Scientist: A lone tryptophan sits in a loop at the site on our target, a pyridoxamine 5'-phosphate oxidase N-terminal domain-containing protein from Desulfuromonadia. The target sequence is: MGSNVNGKISQEIIEYIGGTLWAELATVREDGSPVVRTIGAFALDNGGSSIYFATLPNADKTRQIEANNRVSFFFQHEGQQLHEFRNAEVIGSAAKIDADDKLERAVRSIAERSPFVREHIEKNGVGTFGFYEVTASEIKFLDYRKGIGPEAIETVIL

The starting binder, an 86-residue minibinder, is: SEEHAEDIAELLVNFTEIMIDKLKTKDERFKERRRRTLERIRNEPISPEEKVRRLLEFFKEIAKDLDPEDRELAEEVLRFVKAEQR

Computed backbone of the complex, before any changes:
């Protein structure tokens, strides 16, 4: 059991993250600056404590993760009503997936969610993407139904 | 980097081919003309960065002729490319 105090990620958080169409991934540049880009090719695993994503192998984000694996992955649905507004921030570390069994699981999980990834892999093979795992250490789930201040934030430590 | 731009360009070539195949027209000469244009852009002696720009323009042109569900796939491709350019 990897979860600690309320360290299980609730089904609501899992479903919220999994229902996000376009997420934002923050990485750290060599100069320490945070930089962000949109990721749509991702999937959850391991009860929500792992998030896989696909990227091109020579992207800036891959070099940034290699140099500093600390990341934040941010999930916010479009079109939310203010009084029911929610989002999730997943704080953790990213690593390239090298093990064959984990790679197969990540590819399958992402392809099930992303017609784009599925079609690309079918045409060009798996090797044209790099696949990464974000291992969550902390998740912050904002839920304005609980209030506007600090009471709106649930923190899961993993 | 130049390698990254080359990867993006090849991805765009591959998805443009897919989009051309998805066009609803049964006019194979029309589709073949679009494929020739794609190959011309692919083979132009220009920087990978400029090739990405040209391929994006052409990809968007093709996408305008797709039915709605195929346009959604094209939009996913465009968002991926935009993310990879950052």
């Amino acid at each position: 059991m990897g979860s600690n105090v309320n360290g299980k990620i609730s089904q609501e958080i899992i479903e919220y993250i999994g229902g996000t169409l376009w997420a934002e991934l923050a990485t750290v540049r060599e100069d320490g600056s945070p930089v962000v880009r949109t990721i749509g090719a991702f999937a959850l695993d391991n009860g929500g404590s792992s998030i896989y994503f696909a990227t091109l192998p020579n992207a800036d984000k891959t070099r940034q993760i290699e140099a500093n694996n600390r990341v934040s992955f941010f999930f916010q649905h479009e079109g939310q009503q203010l009084h029911e507004f929610r989002n999730a921030e997943v704080i953790g570390s990213a690593a390239k997936i090298d093990a064959d069994d984990k790679l197969e699981r990540a590819v399958r999980s992402i392809a099930e969610r992303s017609p784009f990834v599925r079609e690309h892999i079918e045409k060009n093979g798996v090797g044209t993407f790099g696949f990464y795992e974000v291992t969550a250490s902390e998740i912050k789930f904002l839920d304005y139904r609980k209030g506007i201040g600090p009471e709106a934030i649930e923190t899961v430590i993993l | 980097s130049e390698e990254h731009a080359e990867d993006i360009a090849e991805l765009l070539v591959n998805f443009t081919e897919i989009m051309i195949d998805k066009l609803k027209t049964k006019d194979e000469r029309f589709k073949e003309r679009r494929r020739r244009t794609l190959e011309r852009i692919r083979n132009e002696p220009i920087s990978p960065e400029e090739k990405v720009r040209r391929l994006l323009e052409f990809f968007k042109e093709i996408a305008k002729d797709l039915d709605p569900e195929d346009r959604e796939l094209a939009e996913e491709v465009l968002r991926f490319v935009k993310a990879e350019q950052r």

How do they meet?

Colleague: The binder uses helices 1 and 4. Helix 4 reaches that tryptophan, the target's W22, and both helices lie against the target's L56 and F116. All structures and changes in binding here are predictions, not measurements. Each step is compared with the baseline, the best design so far.

Scientist: What happens with F to L at position 15 and E to Q at position 84 in the binder?

Colleague: F15 lies against the target's F116, E119 and H120. E84 hydrogen-bonds to T55, touches L56 and forms a salt bridge with K61. Predicted binding is weaker. L15 no longer reaches E119, and neutral Q84 keeps the T55 bond but gives up the salt bridge. Either loss could be responsible.

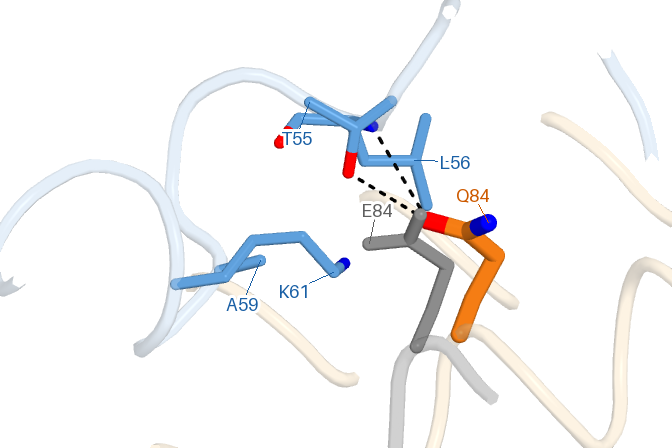
E to Q at position 84 near the target's T55, L56 and K61, with the old side chain gray, the new one orange and target residues blue. Dashes in these pictures mark polar contacts in a single prediction; only those that persist from model to model count as bonds in the text.

Scientist: And A to F at position 83?

Colleague: A83, on helix 4, touches only the target's T38. This step strengthens predicted binding, and F83 enters the baseline. The ring spans W22, T38 and G40. Glycine has no side chain, so it probably leaves room for a broad hydrophobic group that can also lean on the tryptophan.

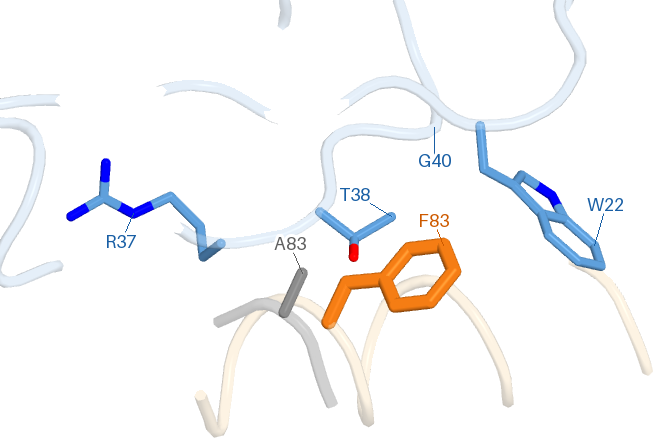
A to F at position 83, with the target's W22, R37, T38 and G40.

Scientist: What about F to M at position 83?

Colleague: That replaces the ring lying across the target's W22, T38 and G40. Predicted binding comes out weaker. Methionine still reaches W22 and T38 but misses G40, and the binder's neighboring E84 loses its bond to the L56 backbone. A flexible chain seems to cover this patch less well than a flat ring.

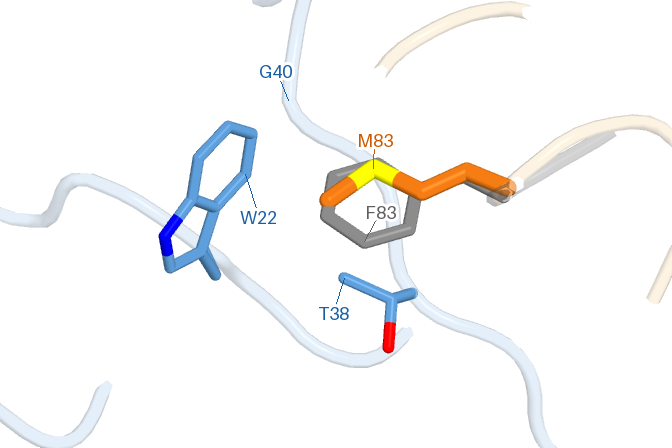
F to M at position 83, beside the target's W22, T38 and G40.

Scientist: On helix 1, how does E to I at position 3 fare?

Colleague: E3 rests against the target's N58. With isoleucine, predicted binding is far weaker. I3 contacts L56 and A59 instead, while the binder's D7 loses its hydrogen bond to the N58 backbone and N14 loses its bond to H120. The branched side chain may shift the helix, disturbing polar contacts farther along.

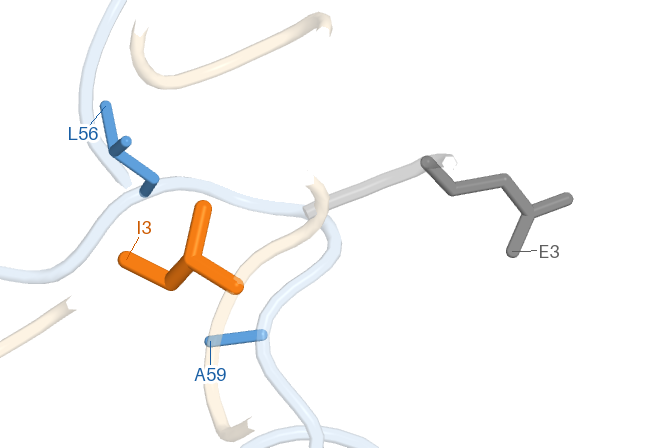
E to I at position 3 near the target's L56 and A59, with the old binder laid onto the new pose.

Scientist: What does F to L at position 83 do?

Colleague: The baseline ring covers the target's W22, T38 and G40, and the substitution weakens predicted binding. Leucine touches only T38. Taken with methionine, this suggests that hydrophobicity is not enough here without the ring's reach and shape. F83 stays.

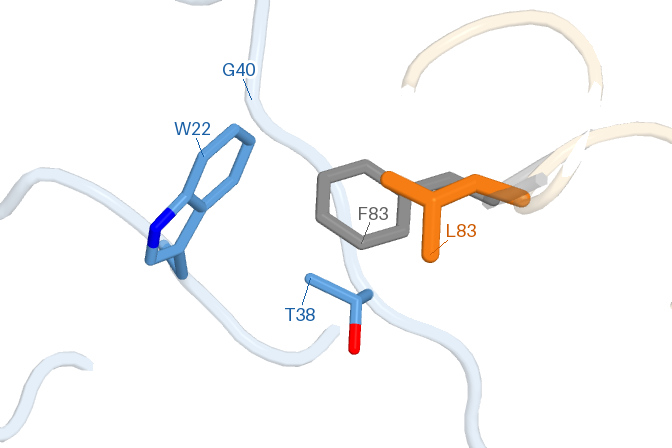
F to L at position 83, with the target's W22, T38 and G40.

Scientist: Suppose L to R at position 11 comes with I to M at position 18?

Colleague: L11 sits against the target's H120 and F129, and I18 against K123. Predicted binding is far weaker, and the variant cannot be placed on the target reliably, so its contacts are unknown. Burying arginine's charge in a largely hydrophobic spot could be costly, but the methionine may contribute too.

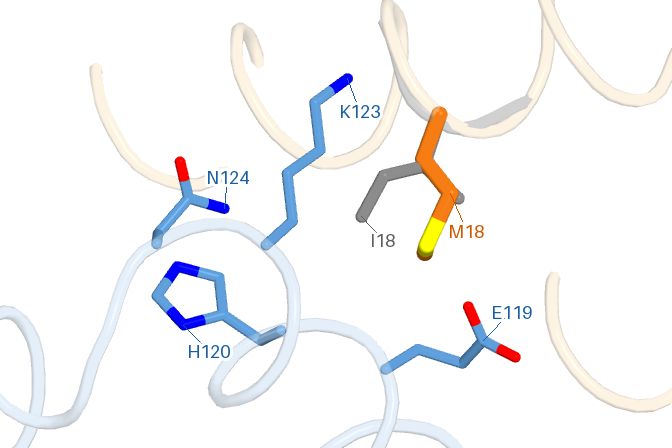
I to M at position 18 near the target's E119, H120, K123 and N124, with the variant laid onto the earlier design's pose.

Scientist: How about N to L at position 14?

Colleague: N14 hydrogen-bonds to the target's H120 and touches N124. The result is weaker predicted binding. Leucine contacts both residues, but its side chain cannot form hydrogen bonds. These polar neighbors apparently prefer a polar partner.

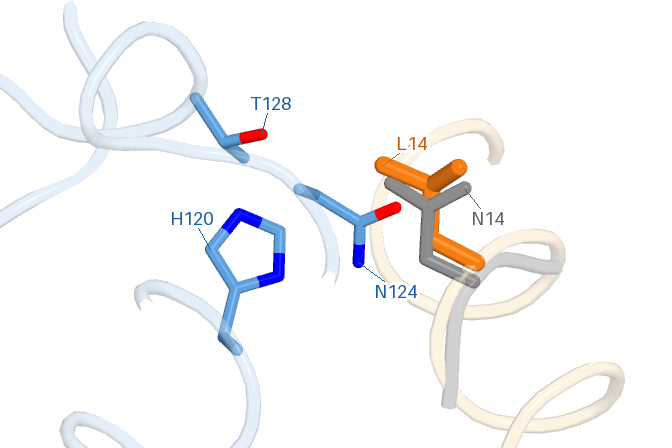
N to L at position 14, beside the target's H120, N124 and T128.

Scientist: Then D to Y at position 7, together with E to I at position 76?

Colleague: D7 touches the target's L56 and P57 and hydrogen-bonds to N58, including its backbone. E76 lies against F116 and bonds to its backbone. Predicted binding becomes much weaker. Y7 keeps only P57, and I76 touches F116 without the bond. Both helices lose polar anchors, which likely matters, though the substitutions' shares cannot be separated.

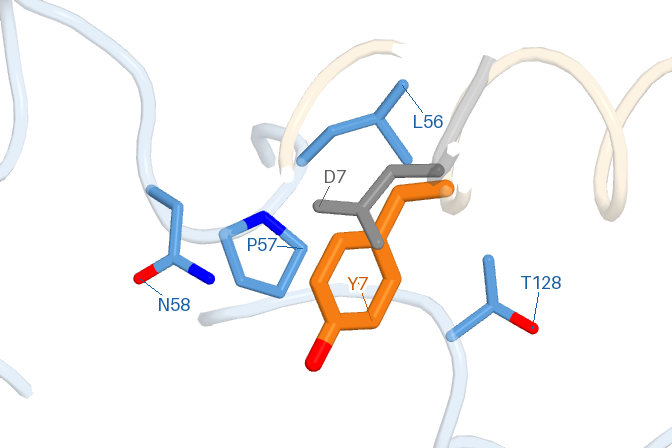
D to Y at position 7, with the target's L56, P57, N58 and T128.

Scientist: What comes of E to A at position 3?

Colleague: E3 leans on the target's N58 without a hydrogen bond. Predicted binding is stronger, so A3 joins the baseline. Alanine touches the same residue, and the contacts do not explain the gain. Its tendency to form helices may help, and a small side chain may avoid the shift suspected with isoleucine.

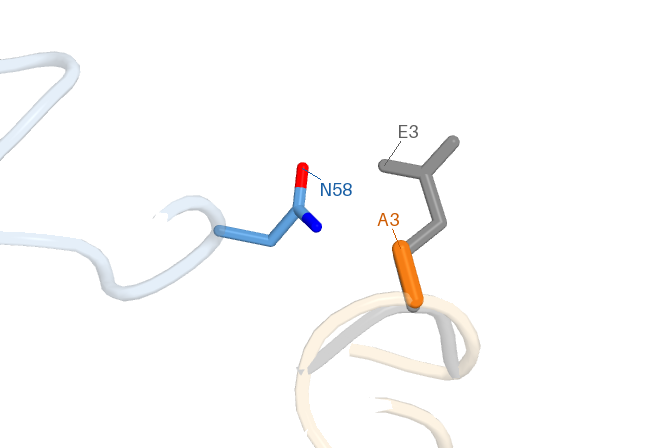
E to A at position 3, next to the target's N58.

Scientist: And N to Q at position 14 with V to G at position 77?

Colleague: N14 bonds to the target's H120 and touches N124, while V77 rests on F116. The pair gives stronger predicted binding, and both are carried forward. Q14 keeps those partners and adds a hydrogen bond to T128. G77 only grazes F116, but the binder's L11 now meets that ring and L56. The longer amide may help, or losing the valine may let the helices settle; neither is tested alone.

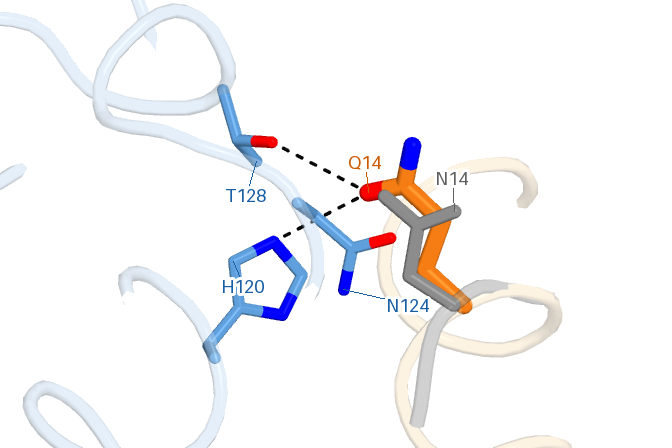
N to Q at position 14, with the target's H120, N124 and T128.

Scientist: What about R to Q at position 79?

Colleague: R79 lies against the target's W22. Predicted binding is essentially unchanged, and the baseline keeps arginine. Glutamine touches W22 as well, so this contact does not appear to need a positive charge.

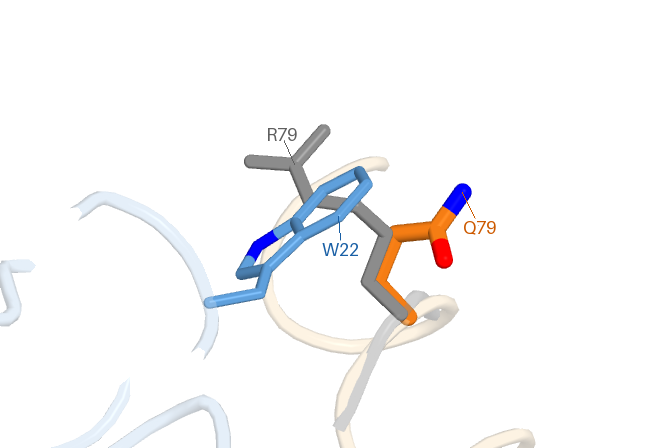
R to Q at position 79, beside the target's W22.

Scientist: How does D to N at position 7 do alongside L to F at position 73?

Colleague: D7 contacts the target's loop from L56 to N58 and hydrogen-bonds to N58. L73 touches P115, F116 and E119. Together the substitutions make predicted binding far weaker. N7 bonds to the P57 backbone and lets go of N58, while F73 keeps leucine's partners. An amide donates as well as accepts hydrogen bonds, which may explain the switch. Losing N58 is a plausible cause, but the added bulk at 73 cannot be excluded.

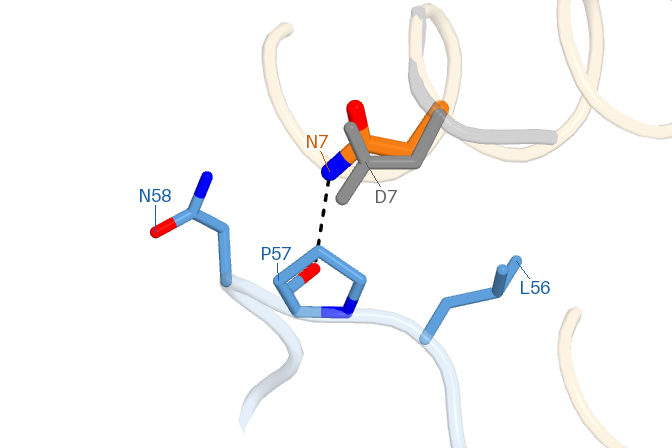
D to N at position 7, with the target's L56, P57 and N58.

Scientist: What if L to F at position 11 is paired with F to I at position 80?

Colleague: L11 nestles among the target's L56, F116, H120 and T128, and F80 reaches A41, A54, F116 and F129. Much weaker predicted binding follows. F11 keeps its neighbors and adds F129, but I80 retains only F116. The shorter side chain probably leaves a hydrophobic hollow underfilled, though the new ring at 11 could also crowd the interface.

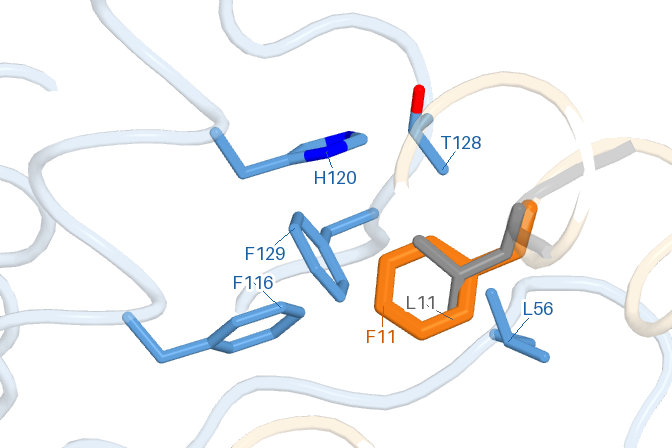
L to F at position 11, among the target's L56, F116, H120, T128 and F129.

Scientist: And D to G at position 7, by itself?

Colleague: That removes the side chain lying along the target's L56 and P57 and bonding to N58. Predicted binding weakens. Glycine scarcely reaches L56, the N58 bonds vanish, and the binder's I8 comes away from L56. This isolates position 7 and suggests that aspartate holds the helix against the loop, although glycine may also loosen the helix itself.

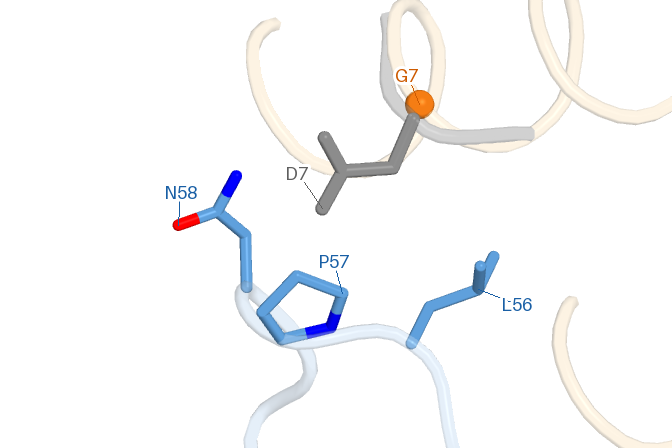
D to G at position 7, near the target's L56, P57 and N58.

Scientist: What happens with D to W at position 7 and F to R at position 15?

Colleague: D7 has its hydrogen bonds to the target's N58, and F15 now touches just F116. Here predicted binding is far weaker. W7 contacts P57, N58 and T128 without those bonds. R15 stays on F116 and gains a salt bridge to E119, while the binder's D21 loses its bridge to K123. The new contacts apparently cannot repay the losses, and either substitution could be at fault.

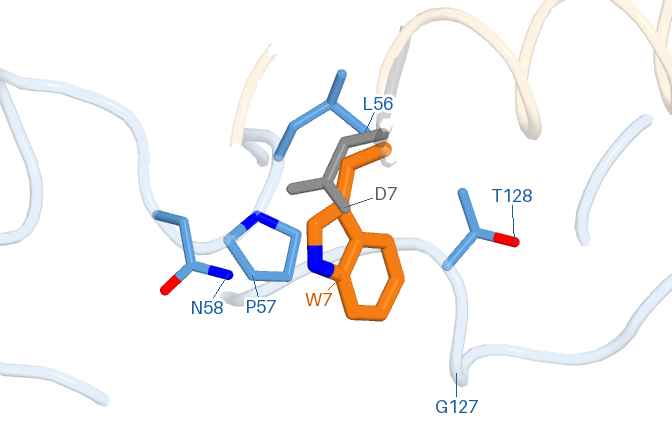
D to W at position 7, with the target's L56, P57, N58, G127 and T128.

Scientist: How does E to I at position 84 turn out?

Colleague: E84 hydrogen-bonds to the target's T55 and the L56 backbone, and pairs with K61. The substitution leaves predicted binding weaker. Isoleucine touches T55, L56 and F129, and its backbone bonds to K61, but the salt bridge and the earlier hydrogen bonds are gone. The binder's D7 also loses part of its hold on the loop. Since the glutamine variant lacks the salt bridge too, the negative charge probably matters.

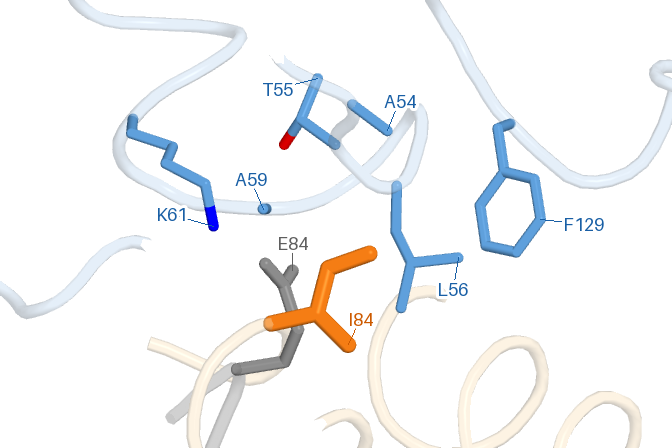
E to I at position 84, with the target's T55, L56, K61 and F129.

Scientist: Which design is best overall?

Colleague: The one carrying A3, Q14, G77 and F83. Its predicted binding is far stronger than the starting design's, and its interface is modelled with confidence. Its sequence is: SEAHAEDIAELLVQFTEIMIDKLKTKDERFKERRRRTLERIRNEPISPEEKVRRLLEFFKEIAKDLDPEDRELAEEGLRFVKFEQR

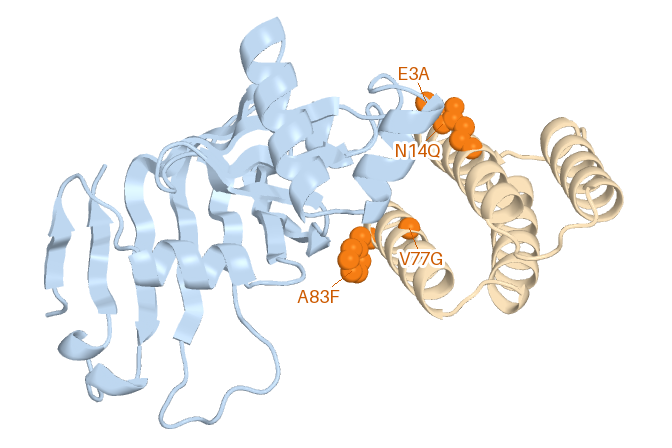
The whole final complex, with the target pale blue, the binder pale orange and side chains that differ from the start as orange spheres.

Scientist: So what does this target want from a binder?

Colleague: The predictions favor a hydrophobic center with polar anchors around it. The binder's L11, F15, L73 and F80 surround the target's F116, though changes to them come only in pairs, leaving their individual importance uncertain. Position 83 does best with an aromatic ring across W22, T38 and G40. The favored anchors are aspartate at 7 for N58, glutamate at 84 for T55 and K61, and an amide at 14 for H120, with glutamine preferred when accompanied by glycine at 77. Small alanine suits position 3, and 79 accepts arginine or glutamine.

The predictions argue against isoleucine at 3, methionine or leucine at 83, and trading the anchors' hydrogen bonds for hydrophobic contact. More tentatively, they disfavor a charge at 11 or a smaller side chain at 80.